The target is a YdhG-like domain-containing protein from Bacteroidota, possibly a single domain of the full protein. Its site is a stretch of β-sheet rich in aromatic side chains, bordered by the N-terminal segment and by loops that carry positive charges.

Target sequence: MAELKTKPENVDIKAFIDALPDEQRDDCNYLLKTMQKITGEKPEFWTGGMIGFGRYTYQGKTCSGEWFPLGFSPRKNYLSIYLLGYIDESDPLLTNLGKFKAGKGCLNIKRLSDIDKPVLEQIIKNNNKK

We start from a helical minibinder of 81 residues: SKEDEEIYAYAMVLQILQDFVENGELSKKNKKKLRKYAKKLGIEYDEDDDDSLYDLFVGMVVIHLSPEFIKKYDEYVERNQ

Here is the predicted structure of the unmutated complex.
Amino acid sequence: MAELKTKPENVDIKAFIDALPDEQRDDCNYLLKTMQKITGEKPEFWTGGMIGFGRYTYQGKTCSGEWFPLGFSPRKNYLSIYLLGYIDESDPLLTNLGKFKAGKGCLNIKRLSDIDKPVLEQIIKNNNKK
Amino acid sequence: SKEDEEIYAYAMVLQILQDFVENGELSKKNKKKLRKYAKKLGIEYDEDDDDSLYDLFVGMVVIHLSPEFIKKYDEYVERNQ
């Protein structure tokens, strides 16, 4: 059986965020605090500049490992928010969220000032119940 | 068919994830696979921004390597052996 060995890295998350441009740093600190509060999970750094909250084990016949069900990553020009499963763009919460792009399993937001934070928090809460 | 597409995506994400874990990044070859897959599905992304390919890759992981999907896939394989 091949073990994919996906797991968190030993990276200083505060240092990673502190190195971001001011606007992204503030938005990422908000996401860090908010996702930790909602999930009760300690943030963990994952390969590729991704900060995850919680873990799930995937175990199939040909693979095994861990991944995160909720997280975010600062990208060059936007923030990616990762959610477990498909994004349902018809969800009324998404129509009230503000300016975003839906990707596969993610919401891409330029700045948190472009979205309704209470609505985002509800989307995260709903994802956490999965 | 939709099942064929999801089986293809599952196999692709496993291969890319294994390479990603071993090398610490997405290779040019795997980025090219991800671009082809996005185009095939009509998924919008920034073709000039490697970050958007990372997002697609992570999205595939959270969808296709979720406990729910792996259970469904294993059941499919058992039915079709």

All structures and mutation effects here are inferred from computational predictions, not measured.

At the start, binder helix 3 lies across the sheet, helix 1 meets the target's N-terminal segment, and helix 4 reaches target Tyr58 and Lys61. Each round mutates the parent sequence, meaning the best design so far, and is compared with it. Mutations are carried forward only when the variant outperforms it.

Round 1, F20V/L41R, performs about as well as the parent sequence in silico. Binder Phe20, in helix 1, rests against target Thr47, while binder Leu41, in helix 2, grazes target Lys104. Neither replacement keeps a stable contact, so the original interactions appear dispensable.

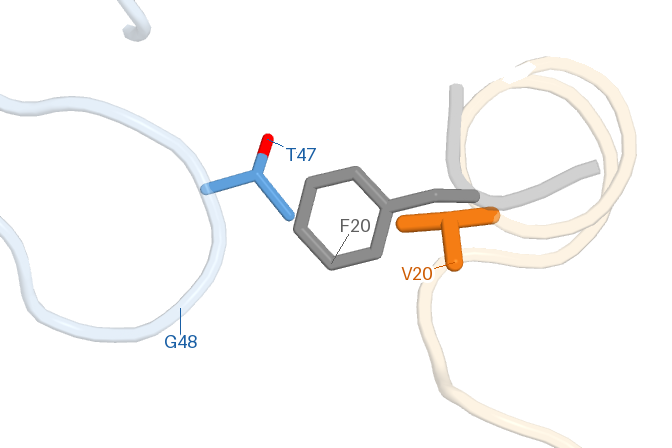
F20V near target Thr47 and Gly48, with the old side chain in gray, the new one in orange and target residues in blue. The close-ups each come from a single predicted structure, whose polar contacts are dashed; the text counts only contacts that most of the models share.

Round 2 makes Q18L/V21G in helix 1 and comes out level with the parent sequence. Binder Gln18 and Val21 both lie against target Leu4, whereas leucine and glycine only brush the N-terminal segment. A new contact between binder Ile43 and target Lys104 may offset the loss.

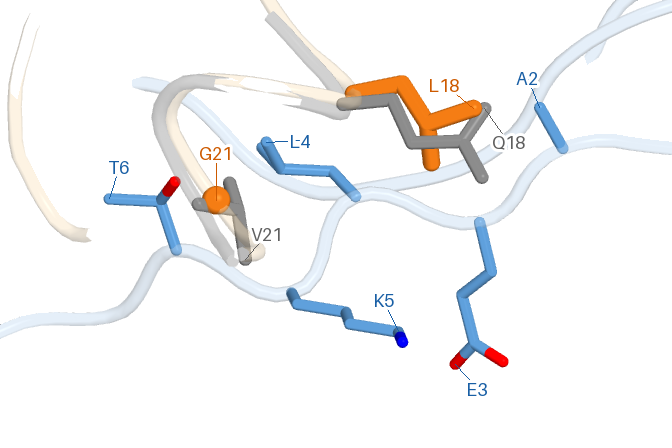
Q18L and V21G beside target residues Ala2 to Thr6.

In round 3, E6L/D55I underperforms. Binder Glu6, in helix 1, hydrogen-bonds to target Tyr86. Binder Asp55, in helix 3, forms a salt bridge with target Arg75 and hydrogen bonds with the hydroxyls of target Tyr78, Ser80 and Tyr82. Hydrocarbon side chains can do none of this, and the variant cannot be placed reliably on the target. Losing Asp55 is the likelier cause, though the two mutations are not separated.

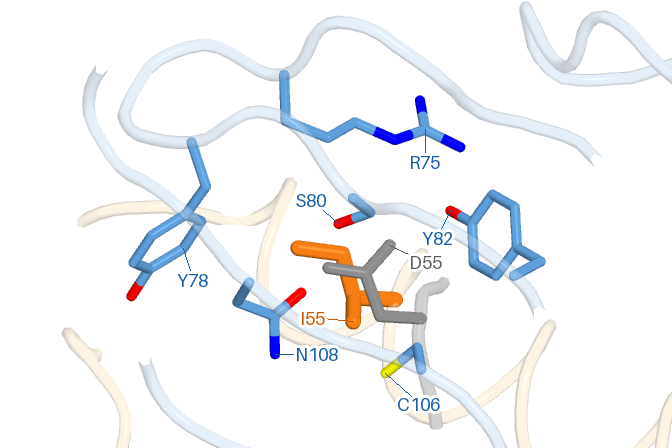
D55I among target Arg75, Tyr78, Ser80 and Tyr82.

Round 4 tries L65F in helix 3, which underperforms the parent sequence. Binder Leu65 sits against target Tyr58, but with phenylalanine the predicted binding mode becomes uncertain. The larger, rigid ring may not fit there.

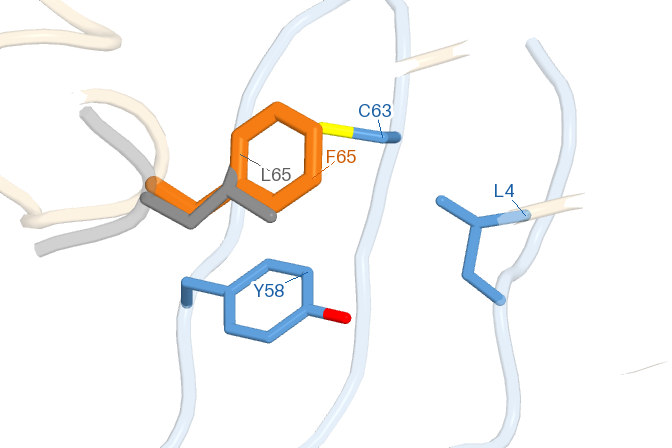
L65F with target Leu4, Tyr58 and Cys63.

H64F, in round 5, leaves computed performance essentially unchanged. Binder His64, in helix 3, only skims target Tyr86 and Lys104, and phenylalanine finds no lasting partner. A more hydrophobic side chain presumably offers little without a surface to cover.

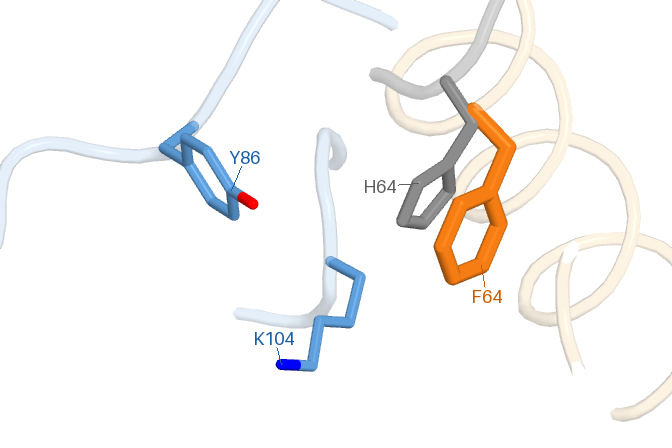
H64F near target Tyr86 and Lys104.

Round 6 introduces L65S, which outperforms the parent sequence in silico by a wide margin and is carried forward. Binder Ser65 keeps leucine's contact with target Tyr58, and also touches and hydrogen-bonds to target Tyr56. The binder shifts, so that its Gln18 bonds to the backbone of target Lys5 while its Glu6 releases target Tyr86. A small polar side chain seems to allow a better overall fit. Notice that one mutation can rearrange contacts on another helix.

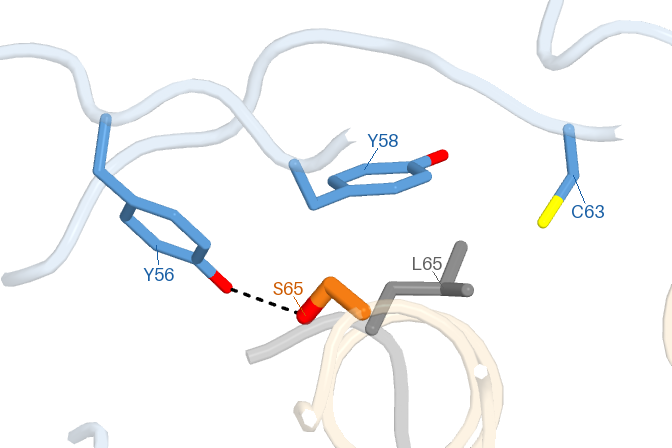
L65S with target Tyr56, Tyr58 and Cys63.

In round 7, Y73W/E78Q in helix 4 underperforms badly. Binder Tyr73 lies against target Met1 and Cys63, and binder Glu78 forms a salt bridge with target Lys61. The tryptophan merely grazes target Thr62, and the neutral glutamine hardly reaches the lysine. Lost packing, lost charge pairing or both could be responsible.

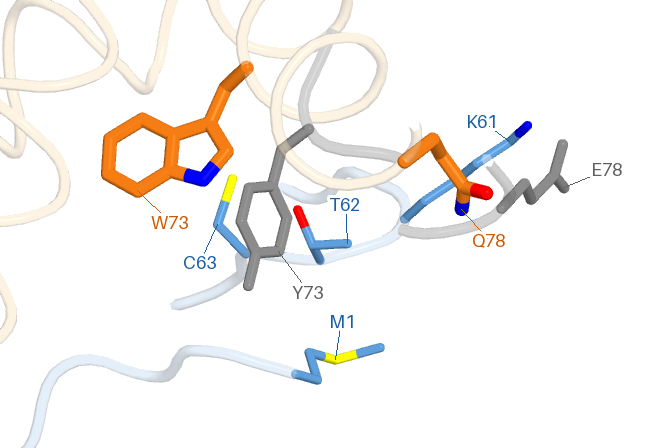
Y73W and E78Q with target Met1, Lys61, Thr62 and Cys63.

Round 8 tests S65A, and the variant greatly underperforms the parent sequence. Alanine lacks the hydroxyl that bonds to target Tyr56, and no dependable arrangement of the complex emerges. Taken with leucine and phenylalanine, this suggests that binder position 65 needs the hydrogen bond, and that small size alone is insufficient.

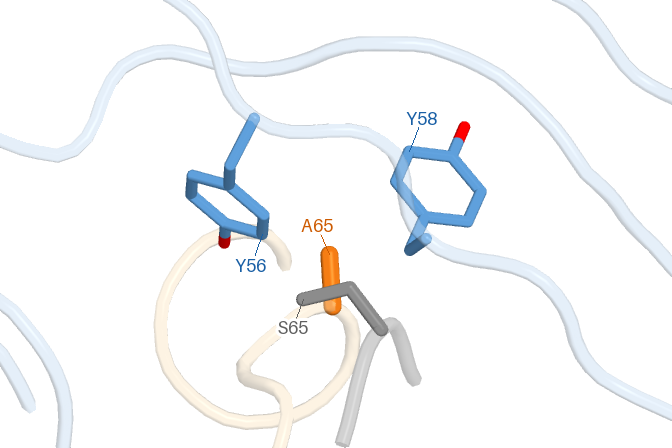
S65A beside target Tyr56 and Tyr58.

Round 9 brings M12K/L14F to helix 1, and the variant outperforms the parent sequence and replaces it. Neither binder Met12 nor Leu14 has a stable target contact beforehand. Lys12 still has none, but Phe14 settles against target Leu4. The ring's greater reach plausibly explains the gain, although neither mutation is tested alone.

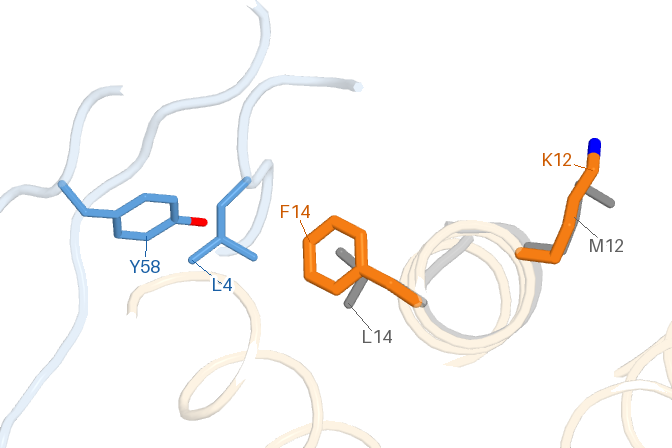
M12K and L14F, shown with target Leu4 and Tyr58.

With D55Y/I70S, round 10 underperforms heavily. In the parent sequence, binder Asp55 hydrogen-bonds to target Tyr78, Ser80, Tyr82 and Asn108, while binder Ile70, in helix 4, leans on target Tyr58. The variant has no reliable placement. As in round 3, the likely problem is an uncharged, bulkier residue in a polar cluster, but losing the isoleucine may also count.

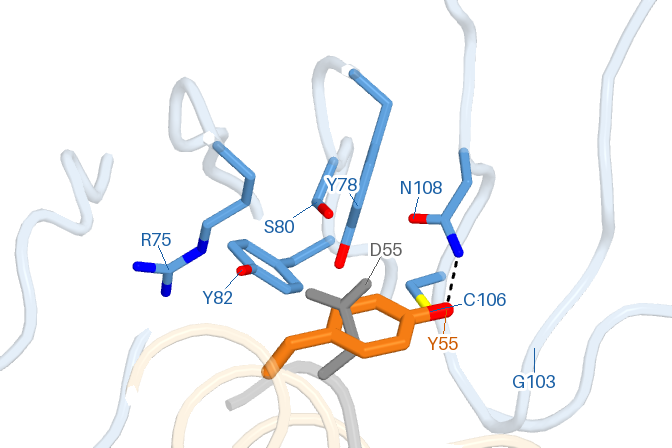
D55Y among target Arg75, Tyr78, Ser80, Tyr82 and Asn108.

Round 11, V58E in helix 3, outperforms in silico and gives the next parent sequence. Binder Glu58 touches target Met50, Trp67 and Tyr82, just as valine does, perhaps through its methylene groups. Nearby, binder Asp55, Val62 and Ile63 gain packing against target Tyr82, Gly85 and Tyr86 respectively, while the bond to target Asn108 disappears. The helix may sit more favorably, but the contacts show no specific role for the new charge.

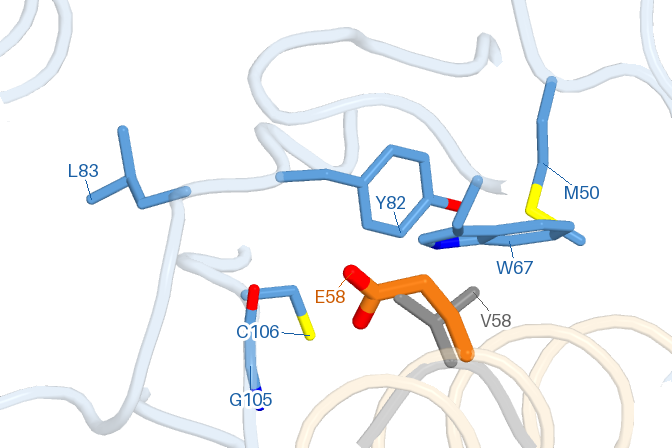
V58E against target Met50, Trp67 and Tyr82.

In round 12, V77A roughly matches the parent sequence. Binder Val77, in helix 4, rests on target Thr62, which alanine scarcely reaches. This peripheral contact appears to contribute little.

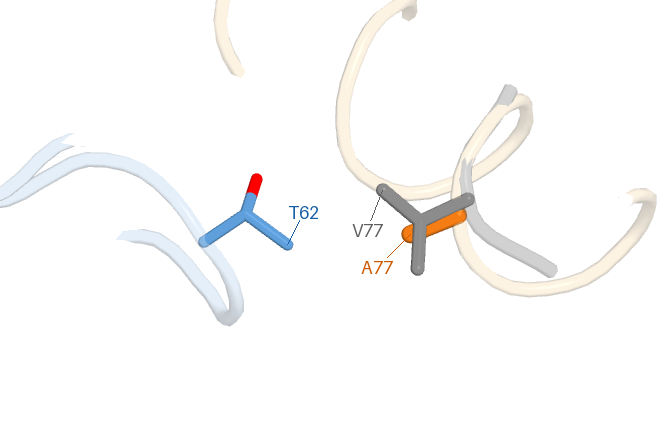
V77A next to target Thr62.

Round 13 makes Y10A in helix 1 and underperforms. Binder Tyr10 only brushes target Lys104, and alanine has no stable contact, which hardly explains the drop. Binder Phe14 and Tyr73 both change partners, so the tyrosine may help position other side chains.

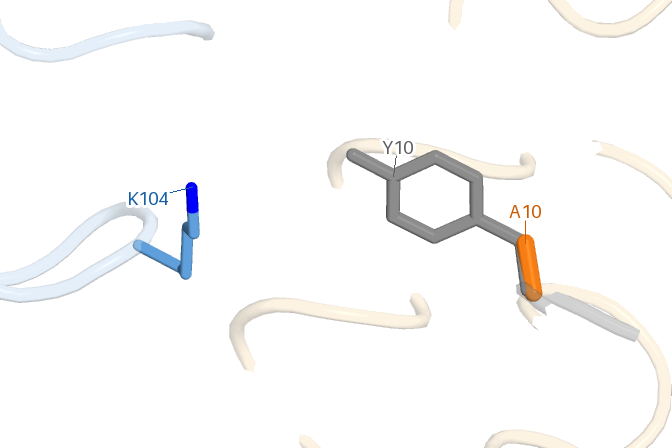
Y10A near target Lys104.

Y10A/E58V, in round 14, also underperforms the parent sequence. Binder Ala10 again lacks a partner. Valine keeps the contacts with target Met50, Trp67 and Tyr82, but binder Ile63 leaves target Tyr86. The outcome agrees with rounds 11 and 13, which separately favor glutamate and tyrosine.

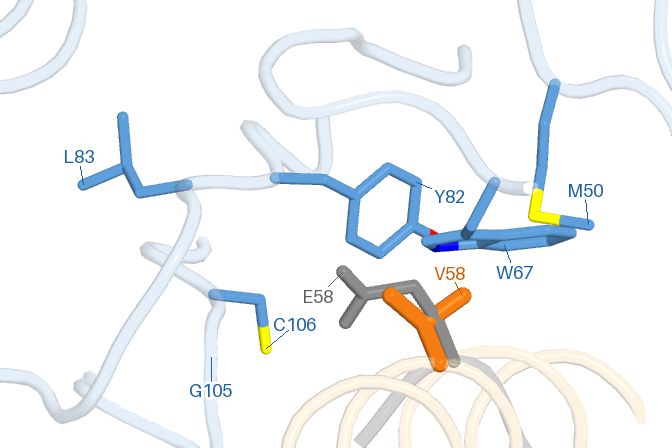
E58V with target Met50, Trp67 and Tyr82.

Round 15 tries I43M, with no appreciable change in silico. Ile43, in a binder loop, lies against target Lys104, and the more flexible methionine does not hold that contact. The interaction therefore looks optional.

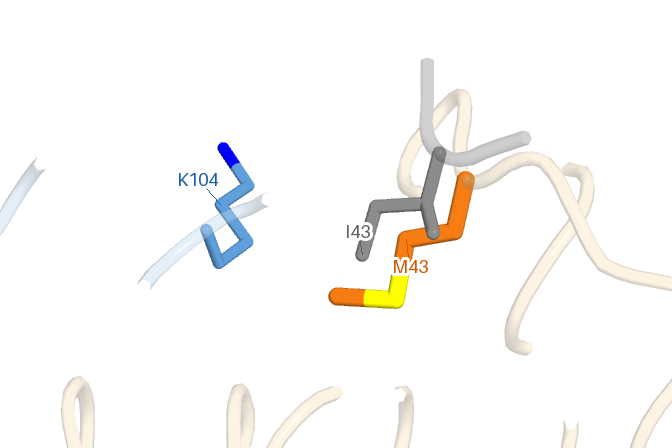
I43M beside target Lys104.

In round 16, K36E/E58V underperforms. Binder position 36, in helix 2, has no persistent target contact with either charge. Binder Val58 keeps glutamate's packing partners, but the contacts of binder Ile43 with target Lys104 and binder Val62 with target Gly85 vanish. Round 11 points to the return of valine as a cause, while the effect of K36E is unresolved.

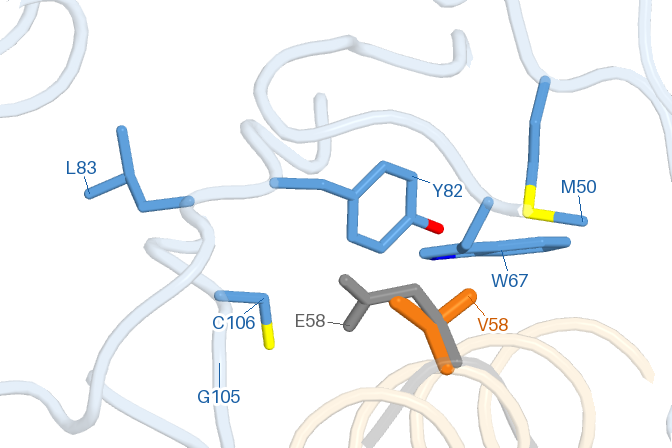
E58V amid target Met50, Trp67, Tyr82 and Cys106.

Round 17 places M60N in helix 3 and underperforms by a large margin. Neither residue contacts the target steadily in this background, so direct interactions do not explain the result. Elsewhere, binder Phe14, Ile43 and Asp51 lose packing against target Ala2, Lys104 and Arg75 respectively. Methionine may support the binder's own fold, and asparagine is both polar and a poor helix former.

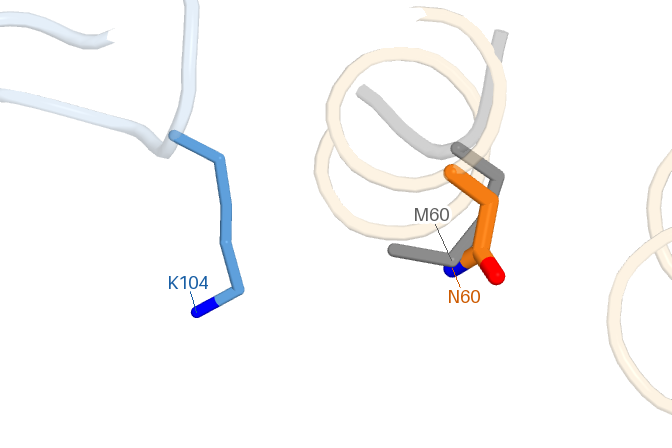
M60N, shown with target Lys104.

The best design is the one from round 11, which carries M12K/L14F/V58E/L65S. It far outperforms the starting design in silico, and its interface is predicted with confidence.

Final sequence: SKEDEEIYAYAKVFQILQDFVENGELSKKNKKKLRKYAKKLGIEYDEDDDDSLYDLFEGMVVIHSSPEFIKKYDEYVERNQ

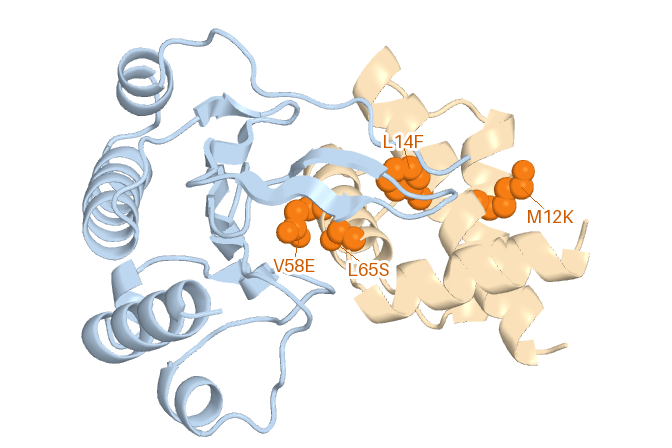
The final complex, with the target in pale blue, the binder in pale orange and the side chains that differ from the start as orange spheres.

What does this target want from a binder? The predictions favor a helix across the sheet with a polar anchor near each end. Binder Asp55 supplies a short carboxylate for target Arg75, Tyr78, Ser80 and Tyr82, and binder Ser65 offers a small hydroxyl to target Tyr56. Between them, glutamate is preferred to valine at binder position 58, over target Met50, Trp67 and Tyr82.

On the flanks, the favored design has aromatic rings at binder positions 14 and 73 against the target's N-terminal segment, and an acid at binder position 78 for target Lys61. Evidence for these, as for Asp55, comes from paired mutations. Binder positions 20, 41, 43, 64 and 77 tolerate the substitutions tried, as do 18 and 21 before the binder shifts.

The predictions argue against bulky uncharged residues at binder position 55 and nonpolar ones at 65. They also favor keeping binder Tyr10 and Met60, even though neither makes much direct contact with the target.